The target is UPF0250 protein SCD_n00105: MEERTTLLEFPCDFPIKIMGEAREGFADAMLELVLRHAPDFVAASTEMKASSSGKYVSLTCTITAVSQAQLDDLYREISSHPMVSMAL

The starting nanobody, numbered sequentially along its chain, is: QVQLQESGGGLVQAGGSLRLSCTTSGFTISKYAMSWFRQAPGEEREFVGAIHWIEDGTDYADSVKGRFTISRDNAKNTFYLQMNSLKTEDTAVYYCAKDRRGIATGYDRLYDYWGQGTQVTVSS

Computed backbone of the complex, before any changes:
Amino acid sequence: MEERTTLLEFPCDFPIKIMGEAREGFADAMLELVLRHAPDFVAASTEMKASSSGKYVSLTCTITAVSQAQLDDLYREISSHPMVSMAL
Amino acid sequence: QVQLQESGGGLVQAGGSLRLSCTTSGFTISKYAMSWFRQAPGEEREFVGAIHWIEDGTDYADSVKGRFTISRDNAKNTFYLQMNSLKTEDTAVYYCAKDRRGIATGYDRLYDYWGQGTQVTVSS
């Protein structure tokens, strides 16, 4: 039996929840962004939910993460995007 | 300057409850998300949950869903972590954290501001 000392074992499935204002182009921009960092991401698997008011949208993108550097770069770009309010 | 200070930690018996506070200064908490993390000795920091201004939404790690609740009091510039049905595996130093942009993230490597931490010890 192999024991690991970290929570990040690559490759791994990594769900990322991205939230922003419900405006034209938000979902497309986020999917394009995720695909640039994870080309094997299946965009059709994205779960999308609107807020009860309809003002915000959340996207859950599950990628196969292959390294810490990939995740660092992806989260930095997502969180820096002007349309993004949250990236969980 | 931005300051975060956790309090309310202590020793508690398994099955018990504890409420942590994160007192803040230097920013307007109603406009920013805040996150709780925890770290046991020799472990990486683990995301616990976040509260965000978008419709007062909250998100939690699977390991604490249904047992922990995050809330805030804007008048007191304070965030809270209510921990119920505590388990020994919840033993850790608990931190509140804010990134420079005030965006909630579950990715601890993006956070700029951290409190000093408060120890929670759950005995069996």
């Amino acid at each position: 039996m192999e024991e690991r000392t970290t929570l990040l074992e690559f490759p791994c499935d990594f769900p990322i929840k991205i939230m922003g204002e419900a405006r034209e182009g938000f979902a497309d921009a986020m999917l394009e962004l995720v695909l640039r960092h994870a080309p094997d991401f299946v965009a059709a698997s994205t779960e999308m939910k609107a807020s009860s008011s309809g003002k915000y949208v959340s996207l859950t993108c599950t990628i196969t993460a292959v390294s810490q550097a990939q995740l660092d770069d992806l989260y930095r770009e997502i969180s820096s995007h002007p349309m993004v309010s949250m990236a969980l | 300057q931005v300051q975060l200070q956790e309090s309310g930690g202590g020793l508690v018996q398994a099955g018990g409850s504890l409420r942590l506070s994160c007192t803040t200064s230097g920013f307007t908490i109603s406009k920013y998300a805040m996150s709780w993390f925890r770290q046991a000795p020799g472990e990486e920091r683990e995301f616990v949950g976040a509260i965000h201004w978008i419709e007062d939404g909250t998100d939690y790690a699977d390991s604490v869903k249904g047992r922990f609740t995050i809330s805030r009091d804007n008048a007191k510039n304070t965030f809270y972590l209510q921990m119920n049905s505590l388990k020994t595996e919840d033993t850790a130093v608990y931190y509140c954290a804010k990134d420079r942009r005030g965006i909630a993230t579950g990715y601890d490597r993006l956070y700029d501001y951290w409190g000093q931490g408060t120890q929670v010890t759950v005995s069996s």

Every structure and outcome here is a computed prediction, not a laboratory measurement.

## Design 1: Y107F

The starting nanobody is the first parent. Its CDR3 residue Y107 hydrogen-bonds to target Q68 and D72 and lies against L71, D72 and Y75. Does Y107F gain or lose predicted affinity?

Neither; it is about unchanged, and the parent stays. The variant cannot be placed confidently, but the tie suggests that the hydroxyl is dispensable.

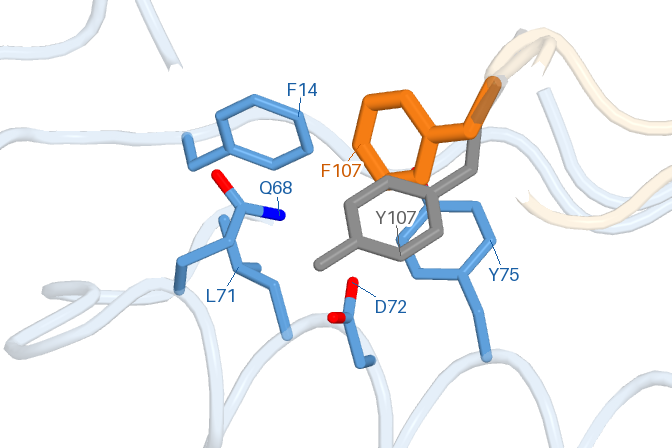
Y107F near target Q68, D72 and Y75, with the old side chain gray, the new one orange and target residues blue. Here and below, any dashes link polar atoms that lie close in one sampled model; the discussion ignores those that don't recur across predictions.

## Design 2: Y107P/L110K

Binder Y107 meets the target helix from Q68 to Y75, while binder L110 rests on Y75 and R76 of that helix. Does Y107P/L110K raise, lower or preserve predicted binding?

It lowers it, and the pair is dropped. No reliable pose emerges. Proline may distort CDR3, or lysine may be repelled by target R76, but this design cannot separate the two.

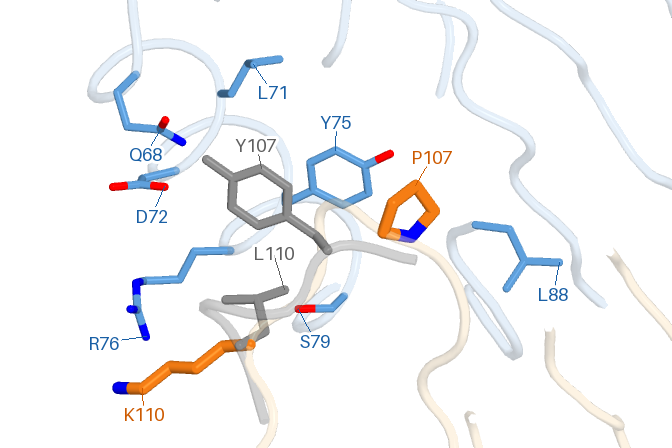
Y107P/L110K laid onto the parent's pose, near target D72, Y75 and R76.

## Design 3: E55D

In CDR2, binder E55 hydrogen-bonds to the target's loop of S51, S52 and S53. Does E55D make a weaker binder?

No, predicted binding is essentially unchanged, so E55 stays. The new contacts are uncertain, though aspartate keeps the carboxylate, which may serve despite its shorter reach.

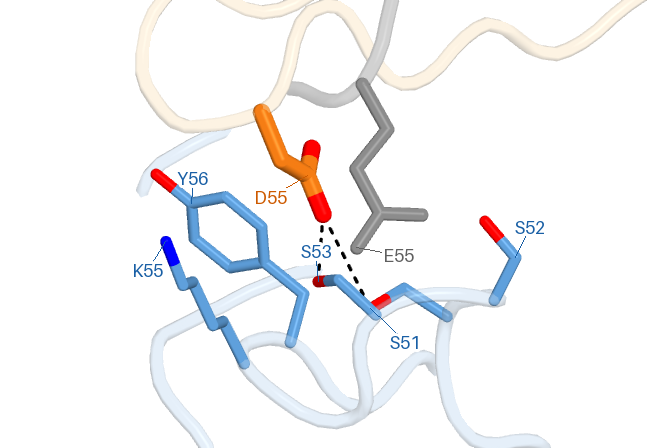
E55D beside target S51, S52 and S53.

## Design 4: L110I

Binder L110 leans on target Y75 and R76. What is the call on L110I: keep, cut or indifferent?

Indifferent; computed binding is flat, and the parent stands. There is no dependable pose to inspect, but a hydrophobic side chain of the same size plausibly does the same job.

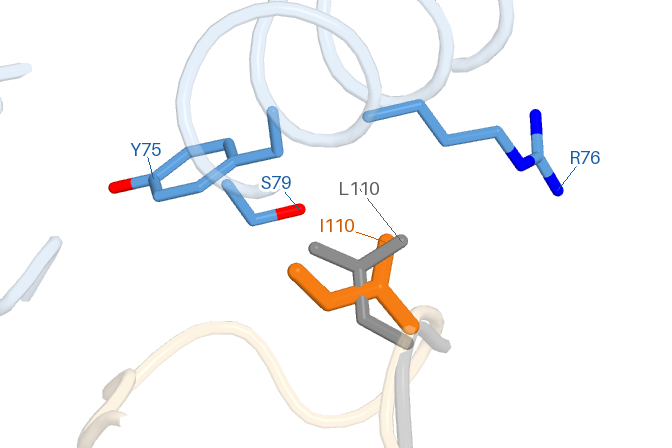
L110I near target Y75, R76 and S79.

## Design 5: H52W

Binder H52, in CDR2, touches M86 on a target strand. If H52W is introduced, is binding predicted to drop?

No, it is predicted to stay level, and H52 remains. Binder W52 reaches both target M19 and M86, and binder R101 picks up target S80. However, binder I54 loses both methionines, so the larger ring may just take over its neighbor's work.

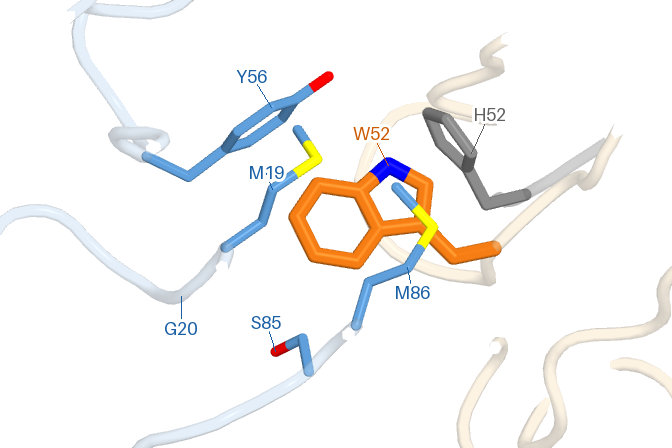
H52W near target M19, Y56 and M86.

## Design 6: L110K

This substitution puts a positive charge where binder L110 meets target Y75 and R76. Does L110K alone gain or lose affinity?

It loses predicted affinity and is discarded. Its placement is unresolved, but a charge beside target R76 probably suits this patch less than a hydrophobic group does. This substitution could account for the loss in design 2, leaving the proline's effect unknown.

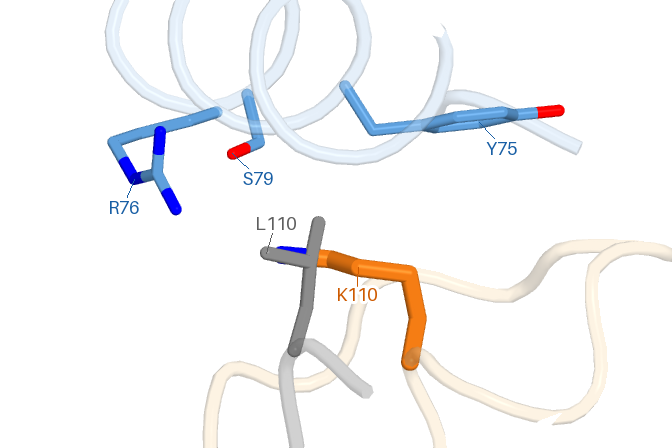
L110K near target Y75, R76 and S79.

## Design 7: W53S

The bulky W53 in the binder's CDR2 sits against target S85. Does W53S raise, lower or preserve predicted binding?

It preserves it, and the parent is retained. The serine's contacts cannot be assigned with confidence, but losing so large a ring at no clear cost suggests that the ring contributes little.

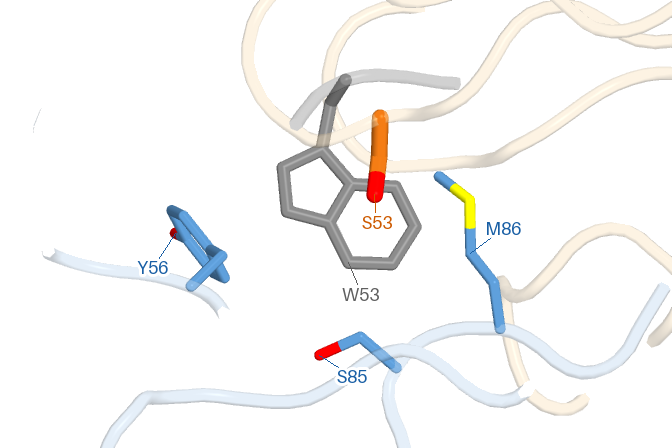
W53S laid onto the parent's pose, near target Y56, S85 and M86.

## Design 8: Y107Q/R109Y

Binder Y107 contacts target Q68, L71, D72 and Y75, while binder R109 touches target Q68 and forms a salt bridge with D72. Does Y107Q/R109Y weaken the binder?

No, modelled binding is about the same, and neither substitution is adopted. Binder Q107 touches only target Y75, and binder Y109 hydrogen-bonds to target D72. Elsewhere, binder R101 gains target S80, while binder I54 and E55 lose target M86 and S52, respectively. The new contacts may offset the lost ones.

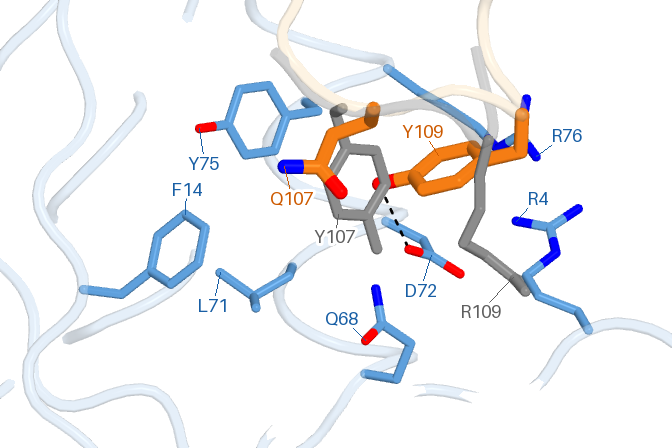
Y107Q/R109Y near target Q68, D72 and Y75.

## Design 9: A104S

In CDR3, binder A104 touches target M86 and shares a backbone hydrogen bond with target A87. Is A104S one to keep, one to cut, or indifferent?

Indifferent; predicted binding is flat, so A104 stays. The pose shifts, leaving binder S104 without a steady partner and costing binder T105, R109 and L110 some contacts, while binder A33 gains target M86. These changes do not explain the tie.

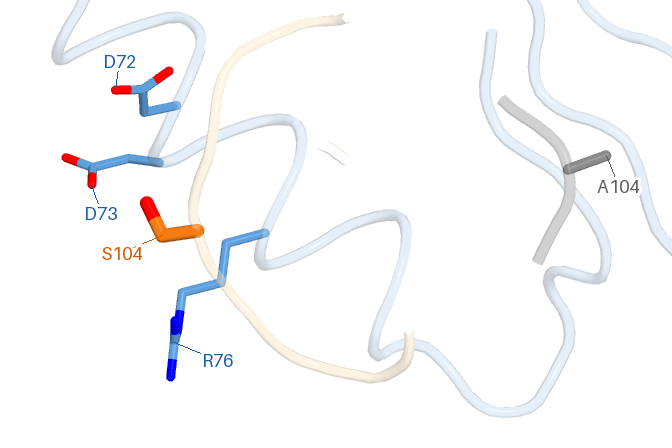
A104S with the parent laid onto the new pose, showing target D72, D73 and R76.

## Design 10: Y107W

The ring of binder Y107 lies along target L71, D72 and Y75. With Y107W in place, is binding predicted to drop?

No, it is predicted to hold level, and the parent continues. Binder W107 keeps those neighbors, hydrogen-bonds to target D72 and extends to target L8 and F14. The added burial may be balanced by losses, including the hydrogen bond to target Q68 and the contact of binder I54 with target M86.

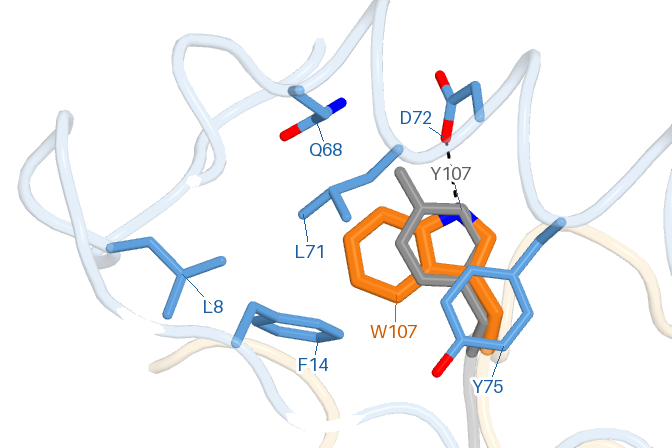
Y107W among target L8, F14, L71, D72 and Y75.

## Design 11: E55K/Y107F

Binder E55 hydrogen-bonds to the target's serine loop, and binder Y107 to target Q68 and D72. Does E55K/Y107F gain or lose affinity?

It loses predicted affinity, and the pair is set aside. No trustworthy pose is available. Since Y107F alone is neutral, E55K is the likelier cause: glutamate and aspartate can accept hydrogen bonds from the loop, whereas lysine's charged amine cannot.

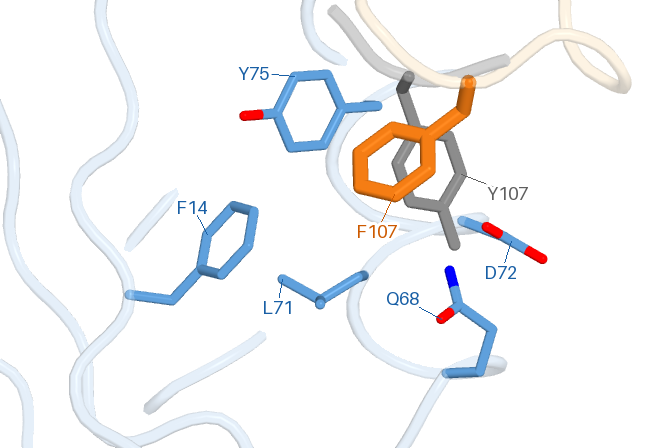
The Y107F substitution of this pair, near target Q68, D72 and Y75.

## Design 12: G106S

Binder G106, in CDR3, only grazes target A87 and L88. Does G106S raise, lower or preserve predicted binding?

It preserves it, leaving the parent in place. In a shifted pose, binder S106 makes a backbone hydrogen bond with target A87 and touches L88. Binder R101 and A104 add hydrogen bonds to the target backbone, but binder I54, Y107 and R109 each give up some packing, so the trade appears even.

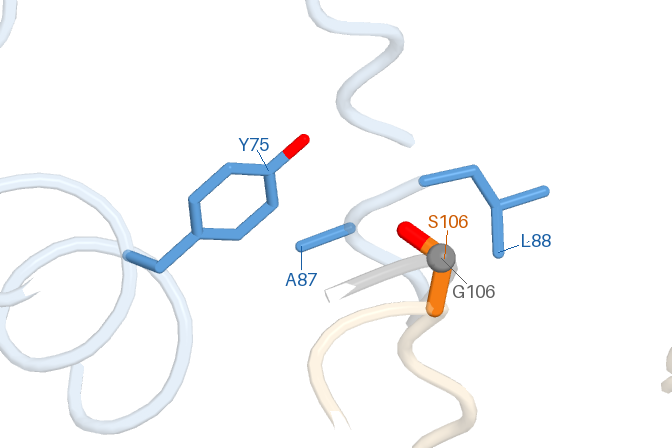
G106S near target Y75, A87 and L88.

## Design 13: G106L

With no side chain, binder G106 makes scant contact with target A87 and L88. Does G106L make a weaker binder?

No, it is predicted to make a stronger one, which becomes the parent. The pose shifts, and binder L106 nestles against target Y75 and L88 while its backbone hydrogen-bonds to A87. Binder R101 and T105 gain hydrogen bonds to target V84 and S79, respectively, though some contacts with target M86 and S51 go.

Serine at 106 makes the same backbone bond without benefit. The gain therefore probably comes from leucine's hydrophobic bulk, which bridges the target's helix and strand.

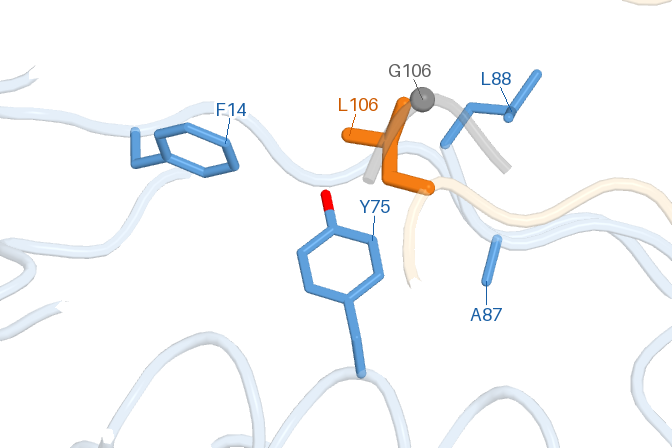
G106L among target F14, Y75, A87 and L88.

## Design 14: T105V/L110F

In the new parent, binder T105 hydrogen-bonds to target S79 and the A87 backbone, and binder L110 now rests on target S79. What is the call on T105V/L110F: keep, cut or indifferent?

Keep; predicted binding improves, and both substitutions join the parent. Binder V105 still touches target S79 without threonine's hydrogen bonds, and binder F110 lies against target Y75 and R76. Among other rearrangements, binder A104 gains a backbone bond with target S85. An aromatic ring may suit the flat faces of tyrosine and arginine, but neither substitution is tested alone, so the credit belongs to the pair.

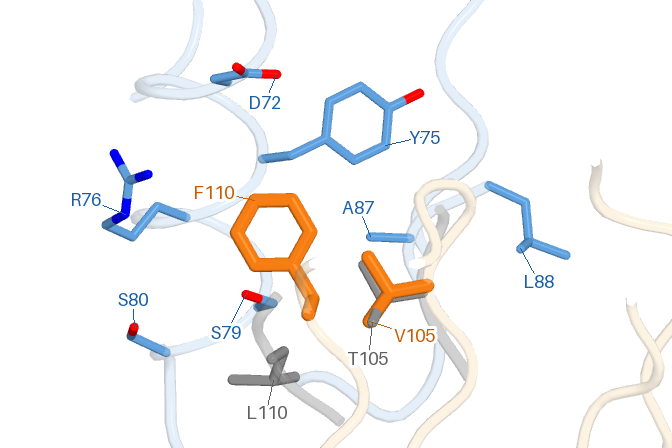
T105V/L110F near target Y75, R76, S79 and A87.

## Design 15: G57I/R109E

Binder G57, in CDR2, has no steady target contact, and binder R109 forms a salt bridge with target D72. If G57I/R109E is introduced, is binding predicted to drop?

Yes, it is predicted to drop sharply, and the parent stays. Binder I57 reaches target M19 and binder E109 pairs with target R76, while binder D59 loses target M86 and L88. The charge reversal may cause repulsion from target D72, or replacing glycine may strain CDR2. Either or both could outweigh the new contacts.

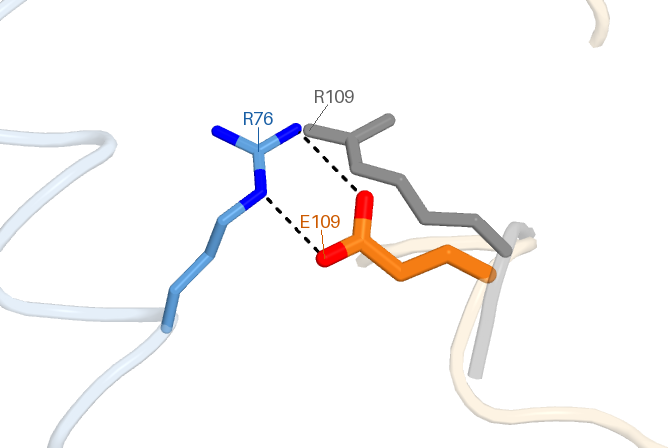
R109E beside target R76, with the parent laid onto the new pose.

## Design 16: D99N

Binder D99, near the start of CDR3, makes no lasting contact with the target. Does D99N gain or lose affinity?

It gains predicted affinity and is carried forward. Binder N99 has no steady target contact either, and binder I103 and A104 lose their links to target V84 and S85, respectively, so the contacts do not explain the gain. Removing the charge might alter the loop's preferred shape.

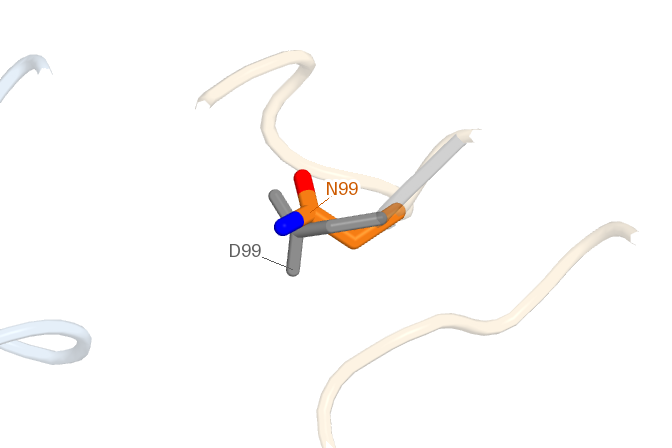
D99N, with no target residue close enough to be drawn.

## What the predictions favor

The best design carries D99N/T105V/G106L/L110F: QVQLQESGGGLVQAGGSLRLSCTTSGFTISKYAMSWFRQAPGEEREFVGAIHWIEDGTDYADSVKGRFTISRDNAKNTFYLQMNSLKTEDTAVYYCAKNRRGIAVLYDRFYDYWGQGTQVTVSS

Its predicted binding is far better than that of the starting nanobody, and its interface is modelled with moderate confidence.

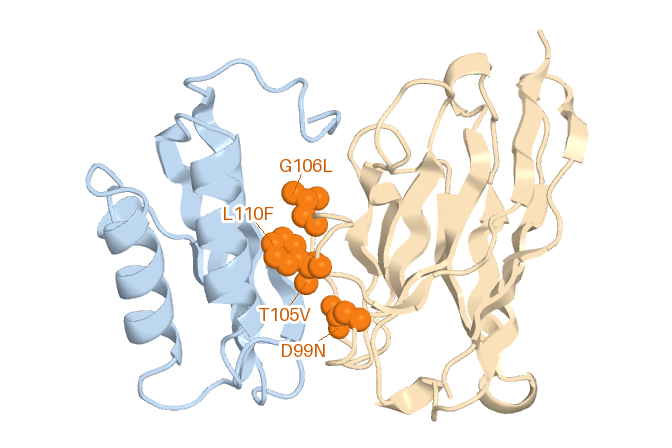
The final complex, with the target pale blue, the binder pale orange and the substituted side chains as orange spheres.

The predictions favor a CDR3 that spans the target's helix around Y75 and its last strand. Leucine at binder 106 is the clearest lesson, contacting target F14, Y75 and L88, while the backbones of binder 104 and 106 pair with target A87. Binder 110 prefers a hydrophobic side chain against target Y75 and R76, with phenylalanine favored together with valine at 105. Asparagine is favored over aspartate at binder 99, for reasons that remain unclear.

Polar contacts surround this core. An acidic side chain at binder 55 suits the target's serine loop, and binder R101 hydrogen-bonds to the target backbone at S79, H81, P82 and V84. Binder E43, D59 and R109 form salt bridges with target R4, K17 and D72, respectively, though none is tested in isolation. Binder 52, 53 and 107 accept some variation without predicted gain.

The binder substitutions to avoid are lysine at 110, probably lysine at 55, and the G57I/R109E pair.